# A nanobody against excinuclease ABC subunit C

The surface covered by this nanobody combined an exposed β-strand edge, a neighboring helix carrying both polar and nonpolar side chains, and a patch of tryptophan, leucine and proline. It belonged to the target, excinuclease ABC subunit C from Actinomycetes, possibly represented here by a single domain. All structures and effects on binding came from a predictive model, and none was measured.

Target sequence: MAFVYILECSDGSLYTGSTDRDVEHRVWQHNHDDAWAANHTRRHRPVNLVWCASVPDAGRAFALEKQIQGWSRAKKLALIDGRLEDLPALSRSRSGQTP

Starting nanobody: QVQLAETGGGLVQPGGARTLSCAASESILGIMAIGWYRQAPGKPRELVAEISIPGDENYGDSLKGRFTISRDNAANTVNLQMNNLAPEDTALYYCNALRLRGGEFDDYWGQGTQVTVSS

Numbering ran sequentially along each chain, with no antibody scheme. At the start, the binder's CDR3 loop paired with the target strand, where binder G103 and F105 made backbone hydrogen bonds to target S54. The F105 ring lay against target V4, W51, A53, V55 and L64. Binder Y37, N96 and D107 engaged target R60, while CDR1 and CDR2 covered the patch around target W71.

Every mutation below was made in the binder. Each step was compared with the working design, the best one so far, which changed only when a variant outranked it.

## The strand edge and the tryptophan patch

Step 1 combined M32Y, D56M and F105I, and was predicted to bind far worse. The model could not place this variant reliably, so its contacts were unknown. Previously, binder M32 had rested on target W71, and binder D56 had grazed Q67 and W71. Replacing the broad ring at 105 with a branched isoleucine may have cost packing beside the strand, but the three effects could not be separated.

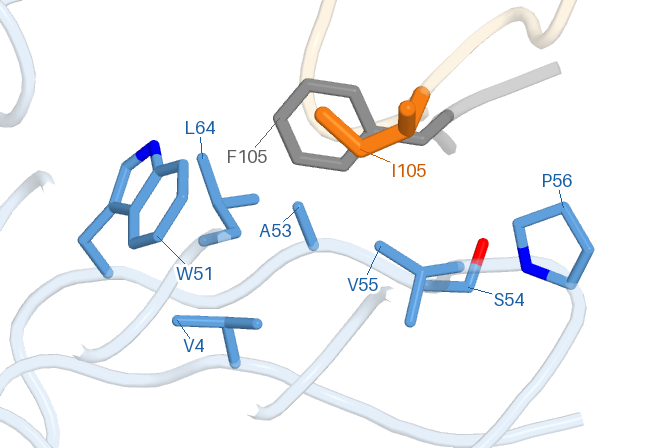
F105I near target V4, W51, A53, V55 and L64, with the old side chain gray, the new one orange and target residues blue. In every panel, a dashed line is a polar contact in that particular model; a bond that most other predictions lack is treated as absent in the text.

In step 2, S52V, L100V and F105Y together ranked far worse, again without a dependable pose. Valine removed a hydroxyl near target Q67 at position 52 and shortened the side chain that had reached target L84 from position 100. Tyrosine added a polar group to a ring in nonpolar surroundings. Any of these could have contributed.

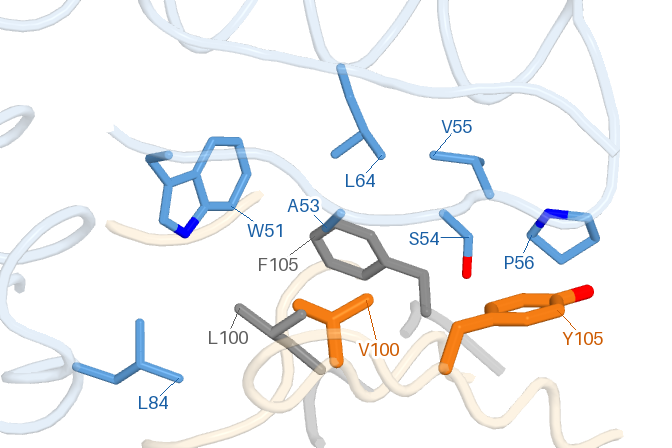
F105Y and L100V, with the variant laid onto the earlier design's pose, near target W51, A53, V55, L64 and L84.

Step 3, L29E with M32L, was predicted to impair binding severely. No trustworthy complex emerged. Binder L29 had only brushed target P88, but glutamate introduced a charge near that nonpolar patch. Leucine, branched and shorter than methionine, may also have fitted less well against target W71.

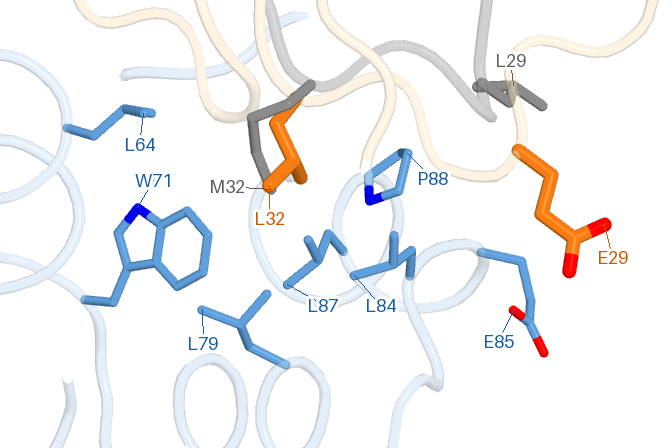
M32L and L29E near target W71, L84, L87 and P88.

Step 4 made F105Y alone, which came out behind in the prediction. The tyrosine lay along target S54, V55 and P56, giving up the packing with V4, W51, A53 and L64 and the backbone bond to S54. Binder L98 also lost target L64. A few gains elsewhere, including a hydrogen bond from binder S52 to target Q67, did not compensate. The site apparently had little tolerance for a hydroxyl, which takes up room and is costly to bury without a partner.

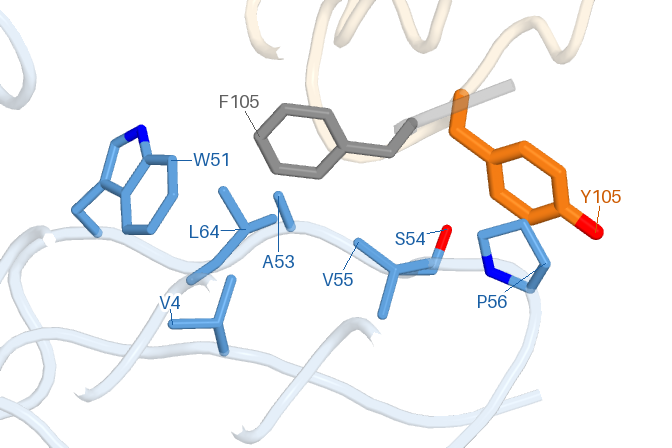
F105Y among target V4, W51, A53, S54, V55, P56 and L64.

## The helix face and its flanks

L98Y, in step 5, was predicted to bind worse. Leucine in this CDR3 position had fitted against target P56, R60 and L64, whereas the tyrosine variant had no reliable placement. A long, rigid ring may have been too bulky for that space.

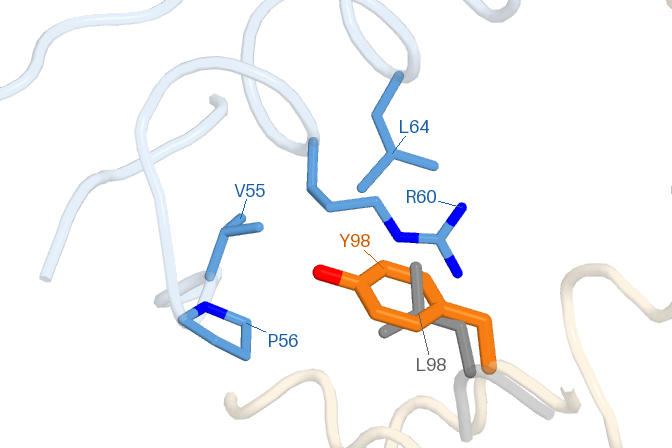
L98Y beside target V55, P56, R60 and L64.

With M32F, step 6 was predicted to improve binding, and it became the working design. Methionine had packed against target W71 alone, while phenylalanine reached both W71 and L64. The ring plausibly joined these two nonpolar side chains into one buried patch. Elsewhere, binder S52 gained a hydrogen bond to target Q67, and binder L98 lost touch with P56.

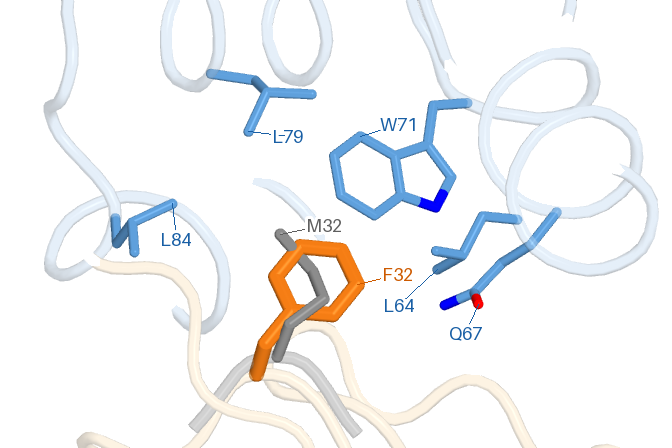
M32F near target L64, Q67 and W71.

Step 7 paired D56I with D107W and ranked worse. In the working design, binder D56 had hydrogen-bonded to target W71, and binder D107 had formed a salt bridge with R60. Both became packing contacts, isoleucine against W71 and tryptophan against target P56 and R60. Binder N96 lost its bond to R60 too. Nonpolar contact seemed a poor substitute for these polar partners, though neither mutation was tested alone.

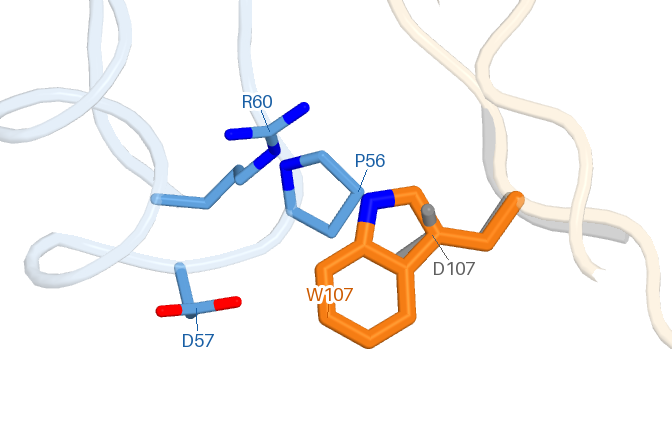
D107W near target P56, D57 and R60.

## The CDR2 tip and the CDR3 loop

Step 8 introduced P54V, which was predicted to boost binding and was carried forward. Proline at the CDR2 tip had contacted target W71 and L87, with a backbone hydrogen bond to S91. Valine kept all of these and added packing with K75. Binder E50 also gained a salt bridge to target R60 and a hydrogen bond to Q67, while binder S52 and D56 lost their bonds to Q67 and W71, respectively. Removing proline's backbone constraint may have let the loop settle differently.

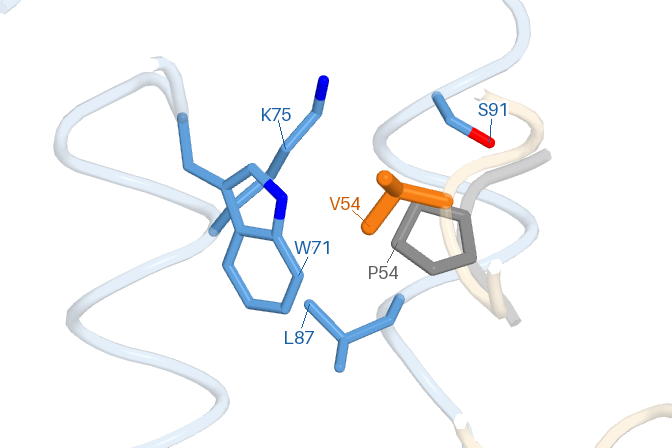
P54V among target W71, K75, L87 and S91.

For step 9, V54A and L100T were made together, and the design fell far behind in the prediction. Alanine retained target W71 and the backbone bond to S91 but lost K75 and L87. Threonine still met target L84, although with a shorter, partly polar side chain. Binder E50 lost its bond to Q67, and binder D56 regained its bond to W71. Both mutations reduced nonpolar surface, so this step alone could not assign the loss.

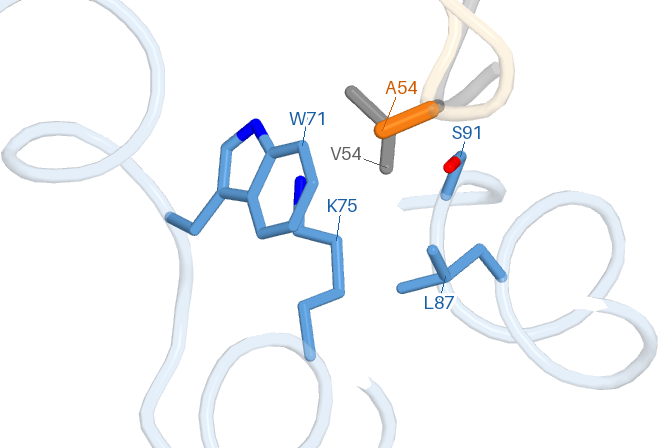
V54A among target W71, K75, L87 and S91.

Step 10 brought in D56Y, L100I and F105G, and was predicted to diminish binding. Glycine preserved the backbone bond to target S54 but had no side chain to replace the ring's packing. Binder I100 contacted target A53 in place of L84, and binder Y56 merely skimmed target T98. Among other shifts, binder F32 reached target L79 and binder L98 lost L64. The result suggested that strand pairing could not make up for lost side-chain contacts.

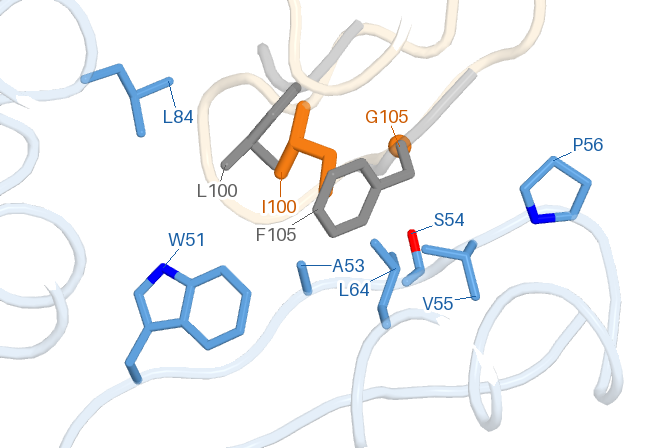
F105G and L100I near target W51, A53, S54, V55, L64 and L84.

The G30D mutation of step 11 left predicted binding about the same and was not adopted. Neither glycine nor aspartate at this CDR1 position made lasting contact with the target, which probably explained the tolerance for a new charge.

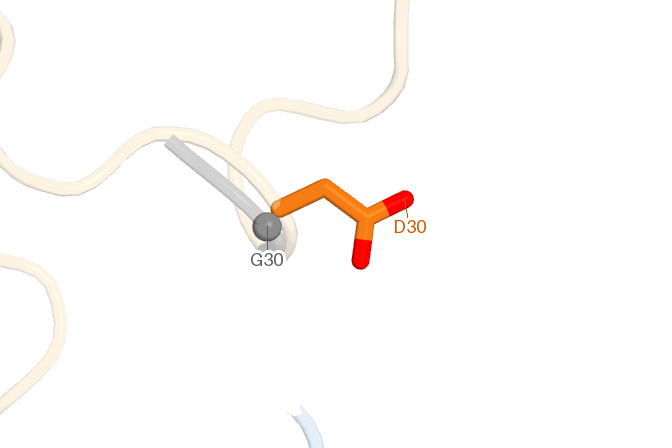
G30D, with no target residue close enough to be drawn.

Step 12 combined V54A with R99T and ranked better, giving a new working design. This time alanine kept the packing with target W71, K75 and L87, and its backbone bonded to K75 instead of S91. Binder D56 gained contacts with Q67 and W71, while E50 lost its bond to Q67. Position 99 had no steady target contact before or after, so the contacts did not clearly explain the gain. Since alanine was acceptable here, L100T became the likelier cause of the loss in step 9.

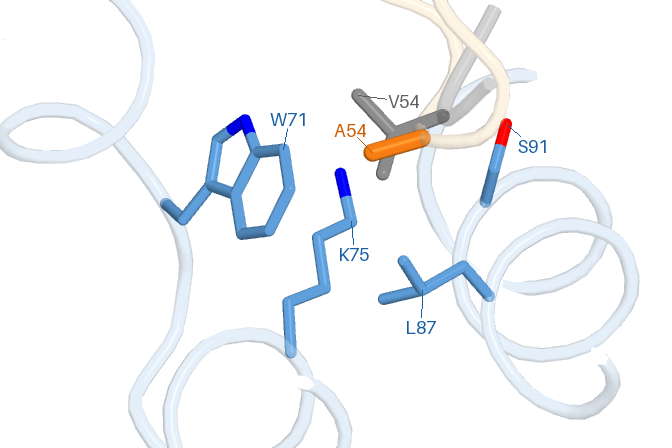
V54A beside target W71, K75, L87 and S91.

F105L on its own, in step 13, was predicted to bind worse. Phenylalanine had touched target V4, W51, A53, S54, V55 and L64. Leucine kept only A53 and the backbone bond to S54. Being nonpolar was evidently not enough, and the site seemed to need the reach and flat shape of the ring.

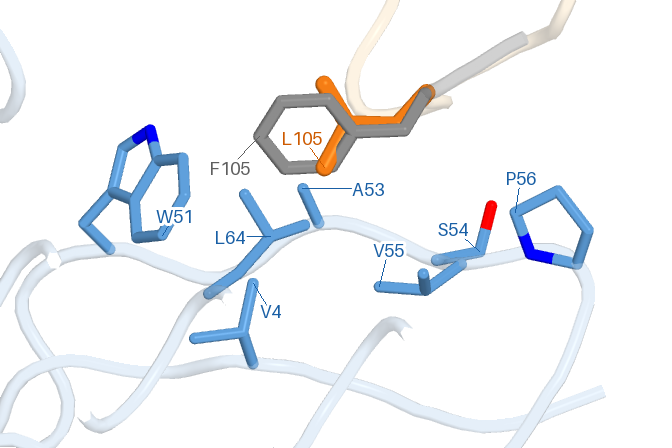
F105L among target V4, W51, A53, S54, V55 and L64.

In step 14, L98V, G103F and F105L were predicted to impair binding greatly. Both backbone bonds to target S54 survived, but binder L105 missed V4 and W51, and the added ring at 103 found no packing partner. The shorter V98 only lightly touched target R60 and L64. Gains elsewhere, such as binder F32 reaching target I68, did not offset this. The drop exceeded that of F105L alone, suggesting a further cost from one or both of the other mutations.

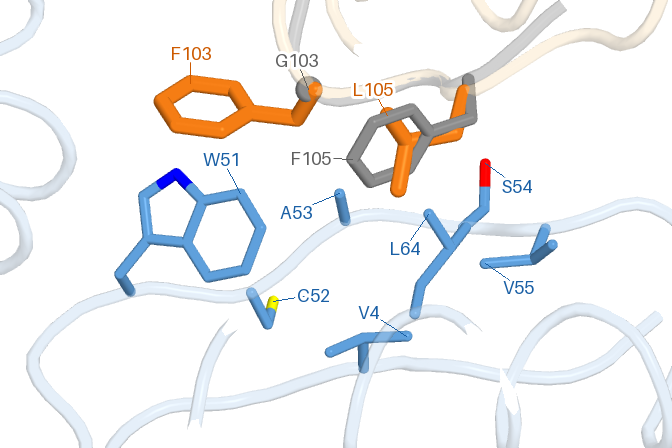
F105L and G103F near target V4, W51, A53, S54, V55 and L64.

## The polar helix residues Q67 and R60

Step 15 made I31L, S52N and N58T, came out ahead in the prediction, and became the working design. Binder S52 and N58 had been at the fringe of target Q67, whereas N52 and T58 both hydrogen-bonded to it. Binder E50 regained its bond to Q67 as well, while D56 stopped packing there. A glutamine amide can both donate and accept hydrogen bonds, so it plausibly suited this cluster of partners. Position 31 made no steady contact in either form, and no single mutation could be credited.

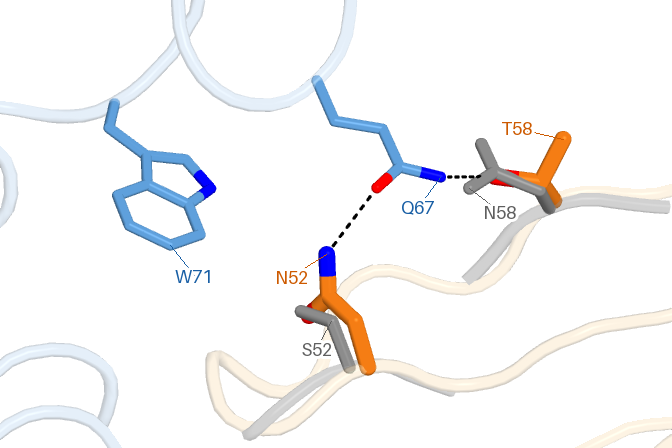
S52N and N58T near target Q67 and W71.

With E50Y, step 16 was predicted to bind far worse. Glutamate in this CDR2 position had linked two target residues, through a salt bridge to R60 and a hydrogen bond to Q67. Tyrosine made neither and only grazed Q67. Binder N96 and L98 also lost their contacts with R60, suggesting that the carboxylate had helped hold the arginine in place for its other partners.

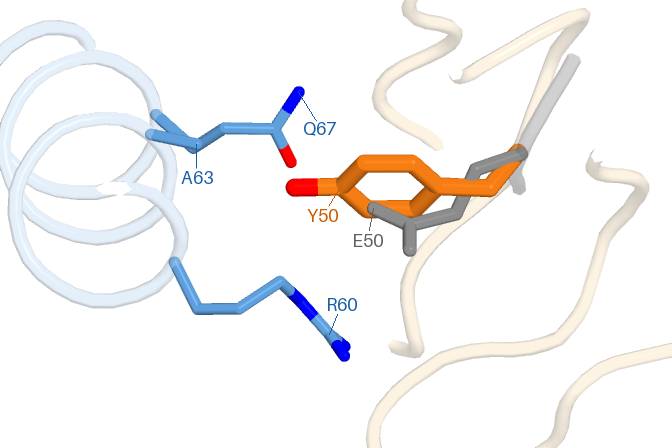
E50Y near target R60, A63 and Q67.

Step 17, E50H plus L98D, ranked far worse. Histidine likewise lost both of the glutamate's interactions. Aspartate at 98 formed a new salt bridge to target R60, but gave up leucine's packing with R60 and L64. Binder T58 also lost its bond to Q67. Moving the negative charge to another position apparently could not restore the network.

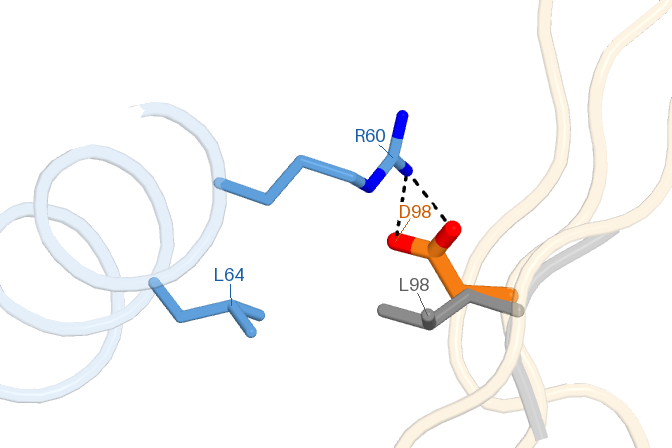
L98D beside target R60 and L64.

D107E, in step 18, made essentially no difference to predicted binding and was not kept. Glutamate preserved the salt bridge with target R60, but also came close to the like charge of target D57. Either acidic side chain seemed able to serve here.

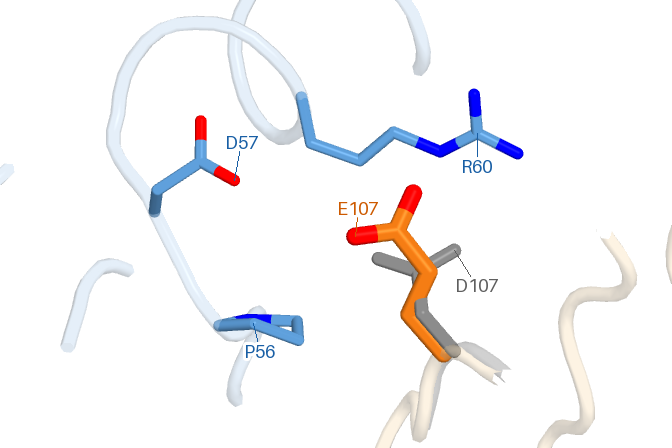
D107E near target P56, D57 and R60.

## The whole interface

The best design overall came from step 15 and differed from the start by I31L, M32F, S52N, P54A, N58T and R99T. It was predicted to bind far better than the starting nanobody, and its interface was modelled with confidence.

Final nanobody: QVQLAETGGGLVQPGGARTLSCAASESILGLFAIGWYRQAPGKPRELVAEINIAGDETYGDSLKGRFTISRDNAANTVNLQMNNLAPEDTALYYCNALTLRGGEFDDYWGQGTQVTVSS

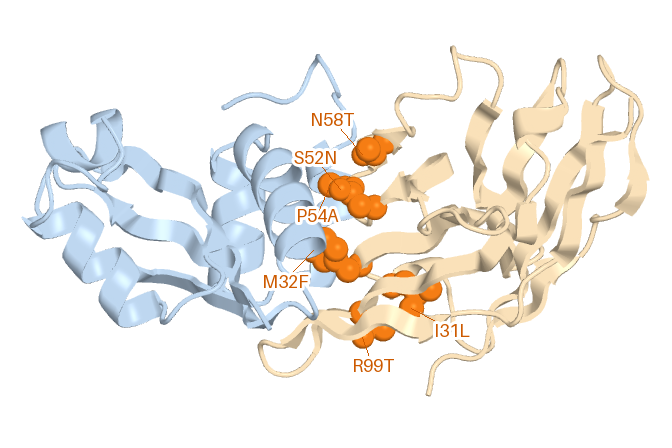
The whole final complex, with the target pale blue, the binder pale orange and side chains that differ from the start as orange spheres.

At the strand edge, the predictions favored backbone pairing of binder G103 and F105 with target S54, with the phenylalanine ring covering V4, W51, A53, V55 and L64. They also favored phenylalanine at binder 32, spanning target L64 and W71, and leucines at 98 and 100, against R60 and L64 and against L84, respectively. At the CDR2 tip, alanine or valine at 54 suited the space by target W71. Binder I53 covered target L84, L87 and P88, but was never varied.

On the polar part of the helix, the predictions favored glutamate at binder 50, linking target R60 and Q67. Binder Y37, N96 and an acidic residue at 107 completed the group around R60. Binder N52 and T58 supplied hydrogen bonds to Q67, and D56 one to W71.

The changes the predictions most clearly disfavored were tyrosine or leucine at binder 105, and tyrosine at 98 or 50. Combined mutations also argued, less directly, against shortening the leucines at 98 and 100 or trading the acidic residues at 56 and 107 for nonpolar ones.